Engineer: The target is an anti-sigma factor antagonist from Gammaproteobacteria.

Target sequence: MNLDTQRHEDPAKSLLRVSMIGGLNTDTAPGFEATLNDAIAEDWQMVLLDMQALDYVSSAGLRVIFKAAKQLKSAGRSLAVANRQPQIEKVFQILQALPDMAVFSNDAELDEYLDAMQAKVRHHDNP

Starting binder: MTEEEKKEALKEFKKRLSKLAINEELKEMANRHARIYEIALERGLSQEILDLIAEPSEDILKRHQ

Backbone model:
């Protein structure tokens, strides 16, 4: 599973769009974290993650996104997400309901659940 | 859902998980998944989301038998 990113700058809005193509999993999360750290080091008011072509997210990927959102918010800036596919959208909906990911005993249990749930949604919505 | 409907739904889900949880490790996993389902009920999440919590949980427990 690969992850590619593409940047599109909109200086007039102080906006950086980062398009995500592929899967954000344990293997690709470190590279994506580096991409976000570079974006955070730049002076954008908003970083927009375009997830139109993002097929999968793991616990490692979620932690990278949430950490970046927290870092930007602490600096008076923001991280936003757009164009989530159904399986990604359902992950976010379920995680909003949880006090944190600690309901699961460990990352392996959480990822097994995320794998199974995203696969069911993807199969249903991708006939 | 009323509070009575939520309790019945949770009871039925726990019953299905208990049939699949054949050892202590699976019983602990079933309890964690039941807790997720309970939170989803408390927050009024849709039946679609409730099913997306329940079905993967049952599939995972079956896989570990």
């Amino acid at each position: 599973m690969n992850l590619d990113t593409q940047r599109h700058e909109d200086p007039a809005k102080s906006l950086l769009r980062v398009s995500m193509i592929g899967g954000l999993n344990t293997d690709t999360a470190p590279g994506f974290e580096a991409t976000l750290n570079d974006a955070i080091a730049e002076d954008w008011q908003m970083v927009l993650l375009d997830m139109q072509a993002l097929d999968y997210v793991s616990s490692a990927g979620l932690r990278v996104i949430f950490k970046a959102a927290k870092q930007l918010k602490s600096a008076g800036r923001s991280l936003a997400v757009a164009n989530r596919q159904p399986q990604i959208e359902k992950v976010f909906q379920i995680l909003q309901a949880l006090p944190d990911m600690a309901v699961f005993s460990n990352d392996a249990e959480l990822d097994e659940y995320l794998d199974a749930m995203q696969a069911k949604v993807r199969h249903h919505d991708n006939p | 859902m009323t509070e009575e409907e939520k309790k019945e739904a949770l009871k039925e889900f726990k019953k299905r998980l208990s049939k699949l949880a054949i050892n202590e490790e699976l019983k602990e996993m079933a309890n964690r998944h039941a807790r997720i389902y309970e939170i989803a009920l408390e927050r009024g999440l849709s039946q679609e989301i409730l099913d997306l919590i329940a079905e993967p949980s049952e599939d995972i427990l079956k896989r570990h038998q």

Analyst: All structures and outcomes here are inferred from computed predictions, not measured.

Engineer: The first round changes the binder's isoleucine 60 to lysine, in helix 3. What happens?

Analyst: The modelled interface deteriorates sharply. Ile60 rests against the target's Glu112, Tyr113 and Ala116, whereas the lysine variant cannot be placed reliably. Despite the nearby glutamate, this patch probably prefers a compact nonpolar side chain.

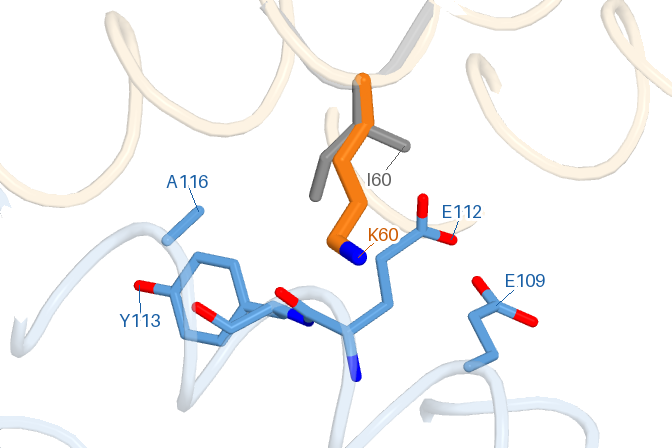
Isoleucine 60 (gray) to lysine (orange), overlaid on the earlier pose, with target Glu109, Glu112, Tyr113 and Ala116 in blue. Dashes in these pictures mark polar contacts in a single prediction; some don't hold up in repeat predictions, and the text doesn't count them.

Engineer: What about isoleucine 53 to lysine with isoleucine 60 to arginine?

Analyst: That ranks far worse than the start. Binder Ile53, also in helix 3, normally meets target Ile94, and with both replacements no dependable complex emerges. Putting charges into two hydrophobic contacts is a plausible cause, though their effects cannot be separated.

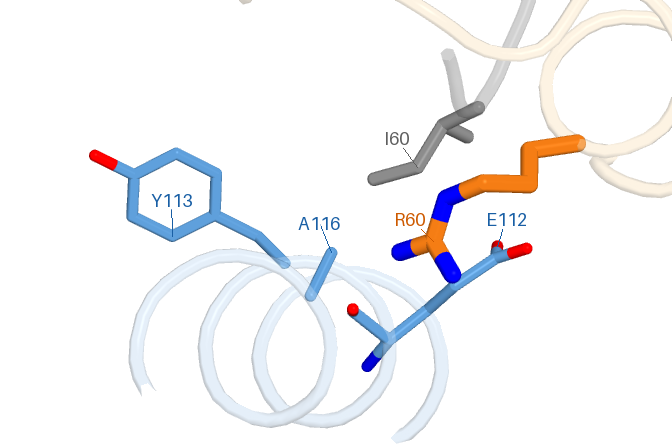
Isoleucine 60 to arginine, overlaid on the earlier pose, with target Glu112, Tyr113 and Ala116.

Engineer: And leucine 52 to phenylalanine with isoleucine 60 to leucine?

Analyst: The calculation strongly disfavors the pair, so the start remains the current lead. Binder Leu52, in helix 3, lies against target Lys90 and Val121, but the variant's placement is uncertain. Both replacements are nonpolar, which suggests that shape matters too.

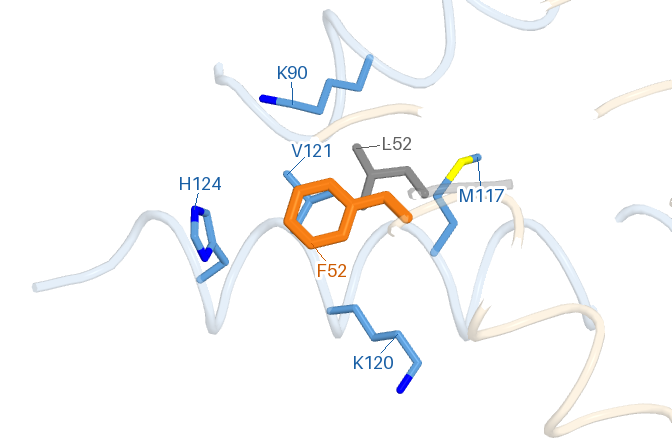
Leucine 52 to phenylalanine, with target Lys90, Met117, Lys120, Val121 and His124.

Engineer: How do glycine 44 to aspartate and isoleucine 49 to leucine fare together?

Analyst: They rank better, and both enter the current lead. Loop position 44 has no lasting target contact before or after. In helix 3, Ile49 sits against target Gln93 and Ile94, while Leu49 only grazes those and Lys90. Elsewhere, binder His33 gains contact with target Phe104 and Tyr113, and the binder's Ile53 backbone hydrogen bonds to that tyrosine. The helices may settle differently, but neither replacement can be credited alone.

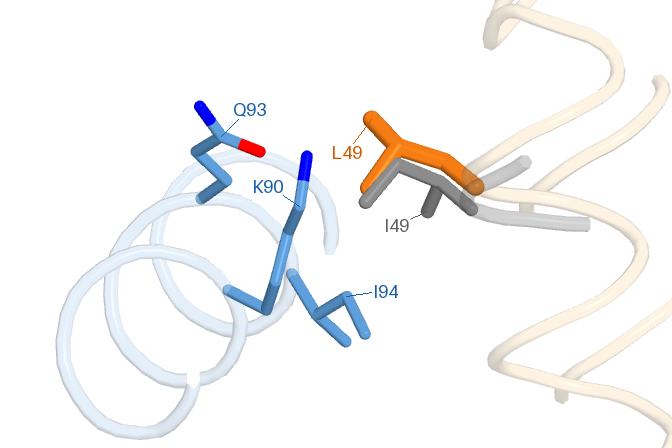
Isoleucine 49 to leucine, with target Lys90, Gln93 and Ile94.

Engineer: On that lead, what does leucine 52 to phenylalanine do by itself?

Analyst: It underperforms in silico. Either side chain touches target Lys90, Ile94, Met117 and Val121, so the contacts leave the decline unexplained. The earlier pair's larger drop hints that Leu60 contributed there, although the background differs.

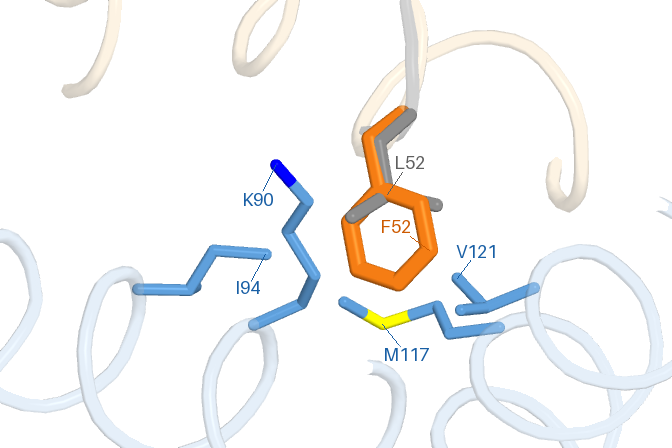
Leucine 52 to phenylalanine, with target Lys90, Ile94, Met117 and Val121.

Engineer: Next is leucine 45 to glutamine, in the binder's loop.

Analyst: This is predicted to weaken binding greatly. Glutamine keeps leucine's contact with target Ala97, but binder His33 loses target Phe104, and binder Leu52 loses target Met117. A nonpolar residue here may help position both helices.

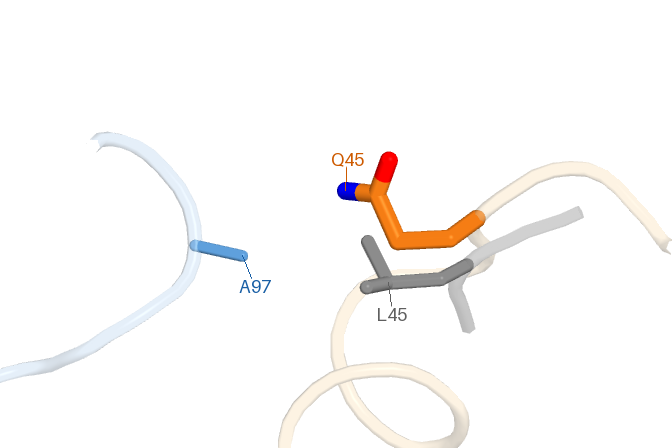
Leucine 45 to glutamine, with target Ala97.

Engineer: What comes of arginine 43 to leucine, in helix 2?

Analyst: It ranks far worse. Arg43 hydrogen bonds to the backbone of target Ala97 and leans on Pro99. Leucine's side chain cannot make that bond, which may be why the variant finds no convincing position on the target.

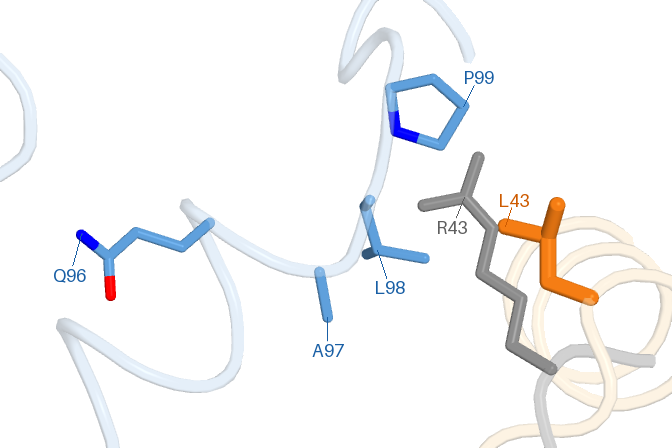
Arginine 43 to leucine, with target Gln96, Ala97, Leu98 and Pro99.

Engineer: And isoleucine 36 to leucine, in the same helix?

Analyst: The modelled interface improves, making this the current lead. Ile36 touches target Val103 and Phe104; Leu36 keeps both and also reaches Leu98, Met101 and Tyr113. Branching farther from the backbone seems to fit this hydrophobic patch better.

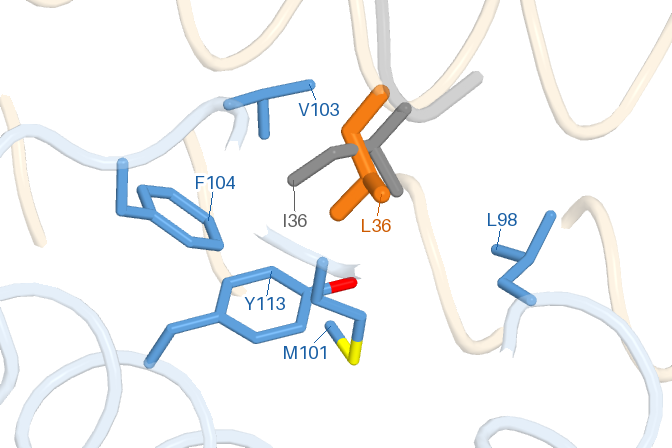
Isoleucine 36 to leucine, with target Leu98, Met101, Val103, Phe104 and Tyr113.

Engineer: How about proline 56 to lysine, in helix 3?

Analyst: It is heavily disfavored by the calculation. Pro56 nestles against target Tyr113, Ala116 and Met117, and the lysine variant has no trustworthy arrangement. A long, charged side chain may not fit there.

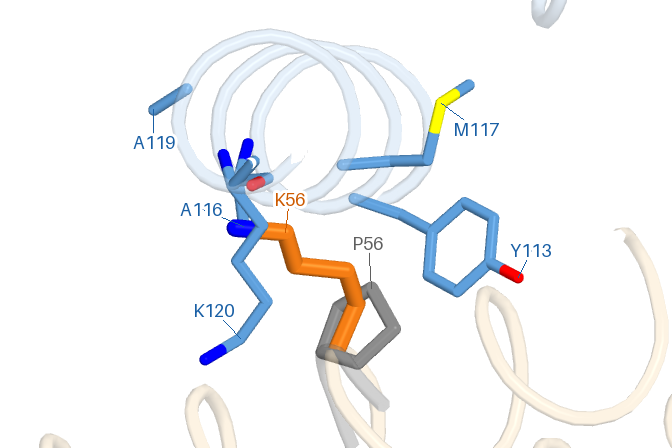
Proline 56 to lysine, overlaid on the earlier pose, with target Tyr113, Ala116, Met117, Ala119 and Lys120.

Engineer: What does alanine 40 to glutamate do, in helix 2?

Analyst: It underperforms badly in silico. Ala40 only brushes target Leu98, and with glutamate the complex becomes uncertain. A larger, charged group is probably hard to accommodate beside that leucine.

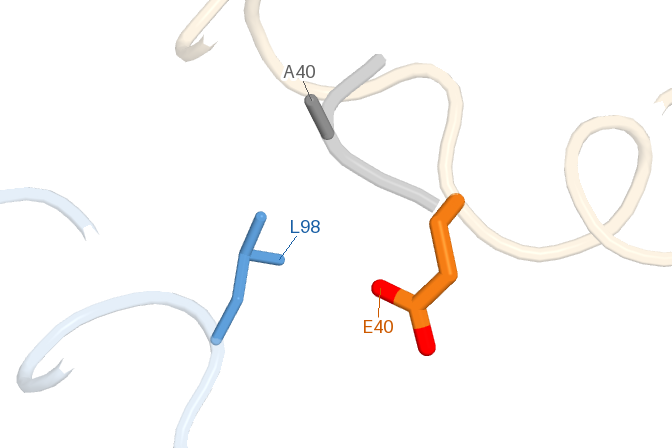
Alanine 40 to glutamate, overlaid on the earlier pose, with target Leu98.

Engineer: The next round changes proline 56 to asparagine.

Analyst: That is predicted to strengthen binding, and it joins the current lead. Asn56 retains proline's contacts with target Tyr113, Ala116 and Met117, adds Lys120, and hydrogen bonds to the backbone of Tyr113 and Met117. Binder Arg43 and Leu49 also gain contacts, while Arg32 and Arg35 lose their hold on target Val103, and binder Leu36 leaves target Met101. A compact polar side chain seems to supply hydrogen bonds without lysine's length or charge.

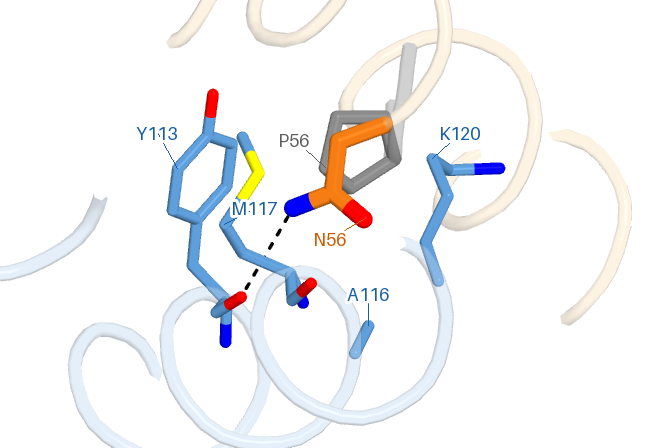
Proline 56 to asparagine, with target Tyr113, Ala116, Met117 and Lys120.

Engineer: What about isoleucine 60 to histidine?

Analyst: It ranks worse than the current lead. His60 keeps target Glu112 and Tyr113 but loses Ala116. Other losses include the salt bridge from binder Glu48 to target Lys90. The flat, more polar ring may fill this site less well.

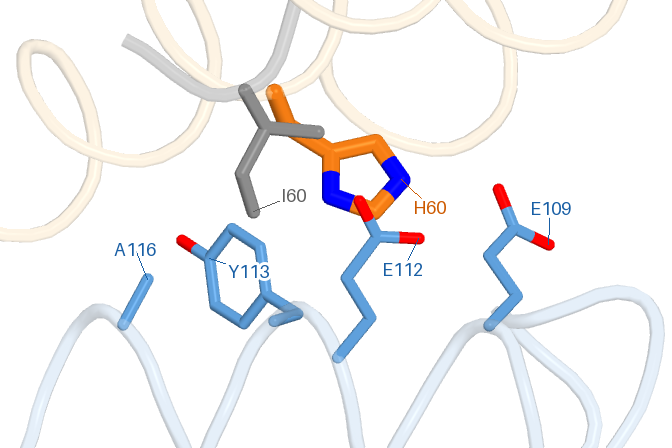
Isoleucine 60 to histidine, with target Glu109, Glu112, Tyr113 and Ala116.

Engineer: And leucine 52 to aspartate?

Analyst: The modelled interface deteriorates. Asp52 still meets target Lys90 and Met117 and even forms a salt bridge with that lysine, but binder Asn56 loses target Lys120. Taken with phenylalanine, this suggests the site prefers a medium-sized aliphatic residue.

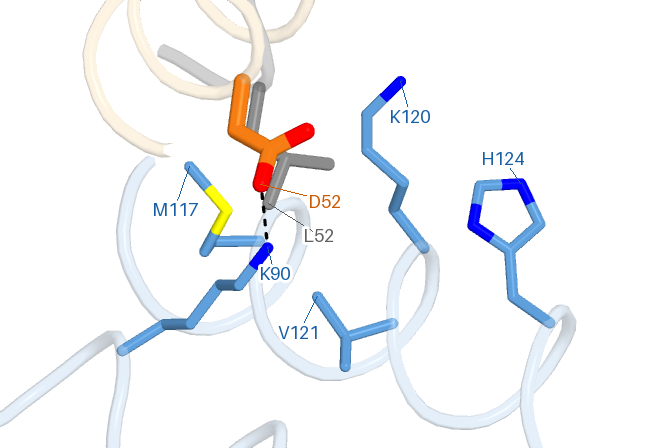
Leucine 52 to aspartate, with target Lys90, Met117, Lys120, Val121 and His124.

Engineer: How does glutamate 55 to lysine fare, in helix 3?

Analyst: It ranks about the same and is not carried forward. The salt bridge to target Lys120 disappears, though Lys55 still lies against that residue. The bridge apparently adds little.

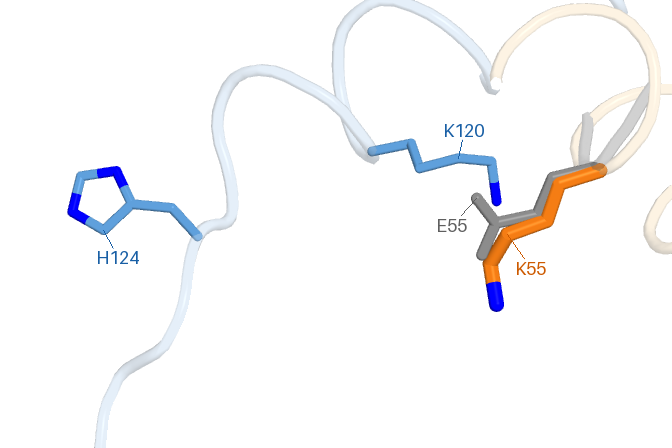
Glutamate 55 to lysine, with target Lys120 and His124.

Engineer: What follows from arginine 35 to asparagine, in helix 2?

Analyst: Predicted binding weakens greatly. Arg35 only skims target Val103, Asn35 makes no consistent contact, and binder Leu52 regains target Val121. These small shifts do not explain so large a decline.

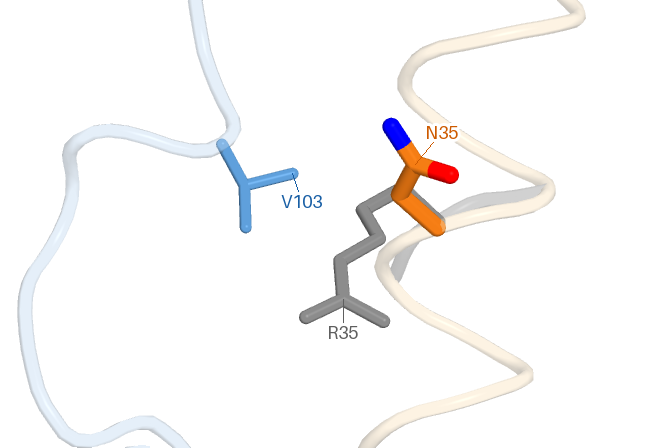
Arginine 35 to asparagine, with target Val103.

Engineer: And histidine 33 to isoleucine with arginine 63 to isoleucine?

Analyst: The calculation disfavors them. In helix 2, Ile33 gives up histidine's contacts with target Phe104 and Tyr113; in helix 3, Ile63 loses a faint touch on target Ala116. Binder Ser57 gains a hydrogen bond to target Tyr113. The lost ring contacts may outweigh that gain, but neither replacement is tested alone.

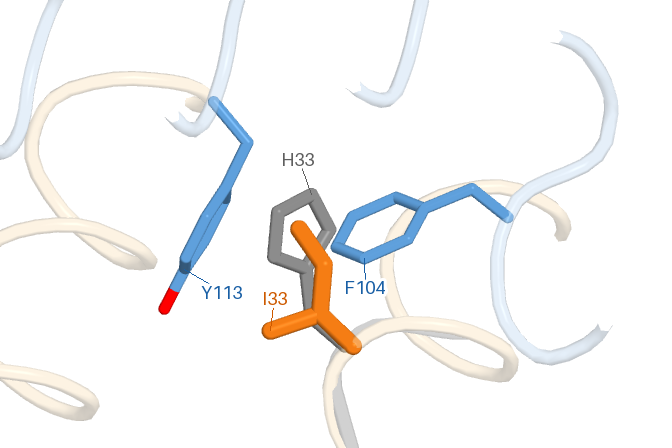
Histidine 33 to isoleucine, with target Phe104 and Tyr113.

Engineer: What about asparagine 56 to tryptophan with isoleucine 60 to arginine?

Analyst: The pair ranks far worse. Asn56 and Ile60 both meet target Tyr113 and Ala116, and the variant yields no reliable complex. Bulk, charge and the removal of asparagine's hydrogen bonds could each contribute.

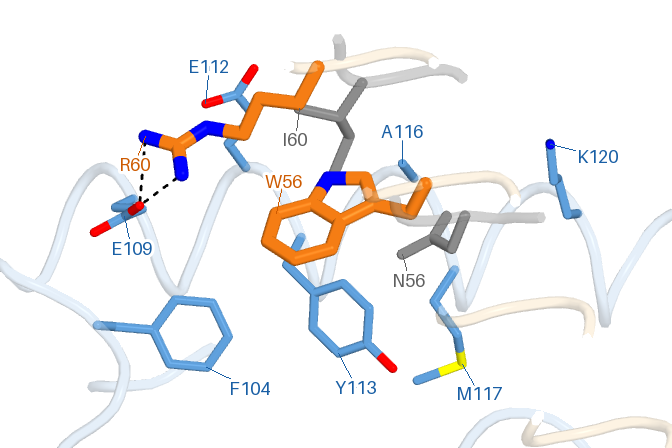
Asparagine 56 to tryptophan and isoleucine 60 to arginine, with target residues including Glu112, Tyr113, Ala116 and Met117.

Engineer: Which design is best overall?

Analyst: The one carrying glycine 44 to aspartate, isoleucine 49 to leucine, isoleucine 36 to leucine and proline 56 to asparagine. It far outperforms the start in silico, and its interface is predicted with confidence.

Final binder: MTEEEKKEALKEFKKRLSKLAINEELKEMANRHARLYEIALERDLSQELLDLIAENSEDILKRHQ

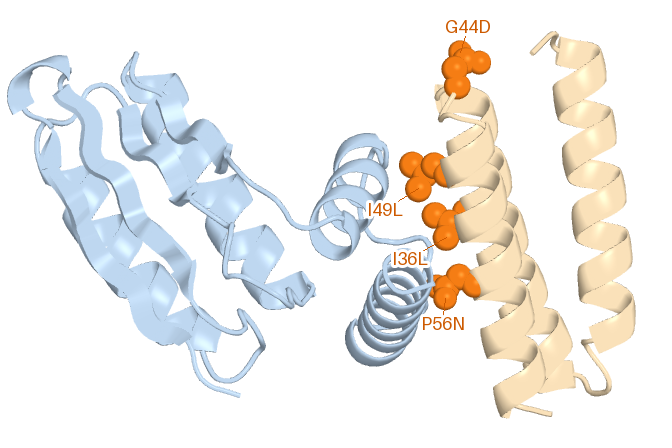
The final complex, with the target pale blue, the binder pale orange and the side chains that differ from the start as orange spheres.

Engineer: So what does this target want from a binder?

Analyst: The predictions favor two helices with closely fitted nonpolar side chains and well-placed hydrogen bonds. On binder helix 2, that means leucine at 36 against target Leu98, Phe104 and Tyr113, probably histidine at 33 beside those rings, and arginine at 43 to reach the target's Ala97 backbone. The loop favors leucine at 45.

On helix 3, they favor leucine at 52 against target Lys90 and Met117, asparagine at 56 for bonds to the target backbone, and isoleucine at 60 against target Tyr113 and Ala116. Binder Leu49 and Ile53 cover target Ile94, though Leu49 is supported only together with Asp44. Binder Arg32, Glu48 and Asp59 form salt bridges with target Glu109, Lys90 and Lys120 respectively, but their value is untested, and position 55 tolerates a charge reversal.

The calculations argue against charge at binder positions 40, 52, 56 and 60, rings at 52 and 60, and glutamine at 45. They also favor keeping Arg35 and a small residue at 40, however lightly these touch the target.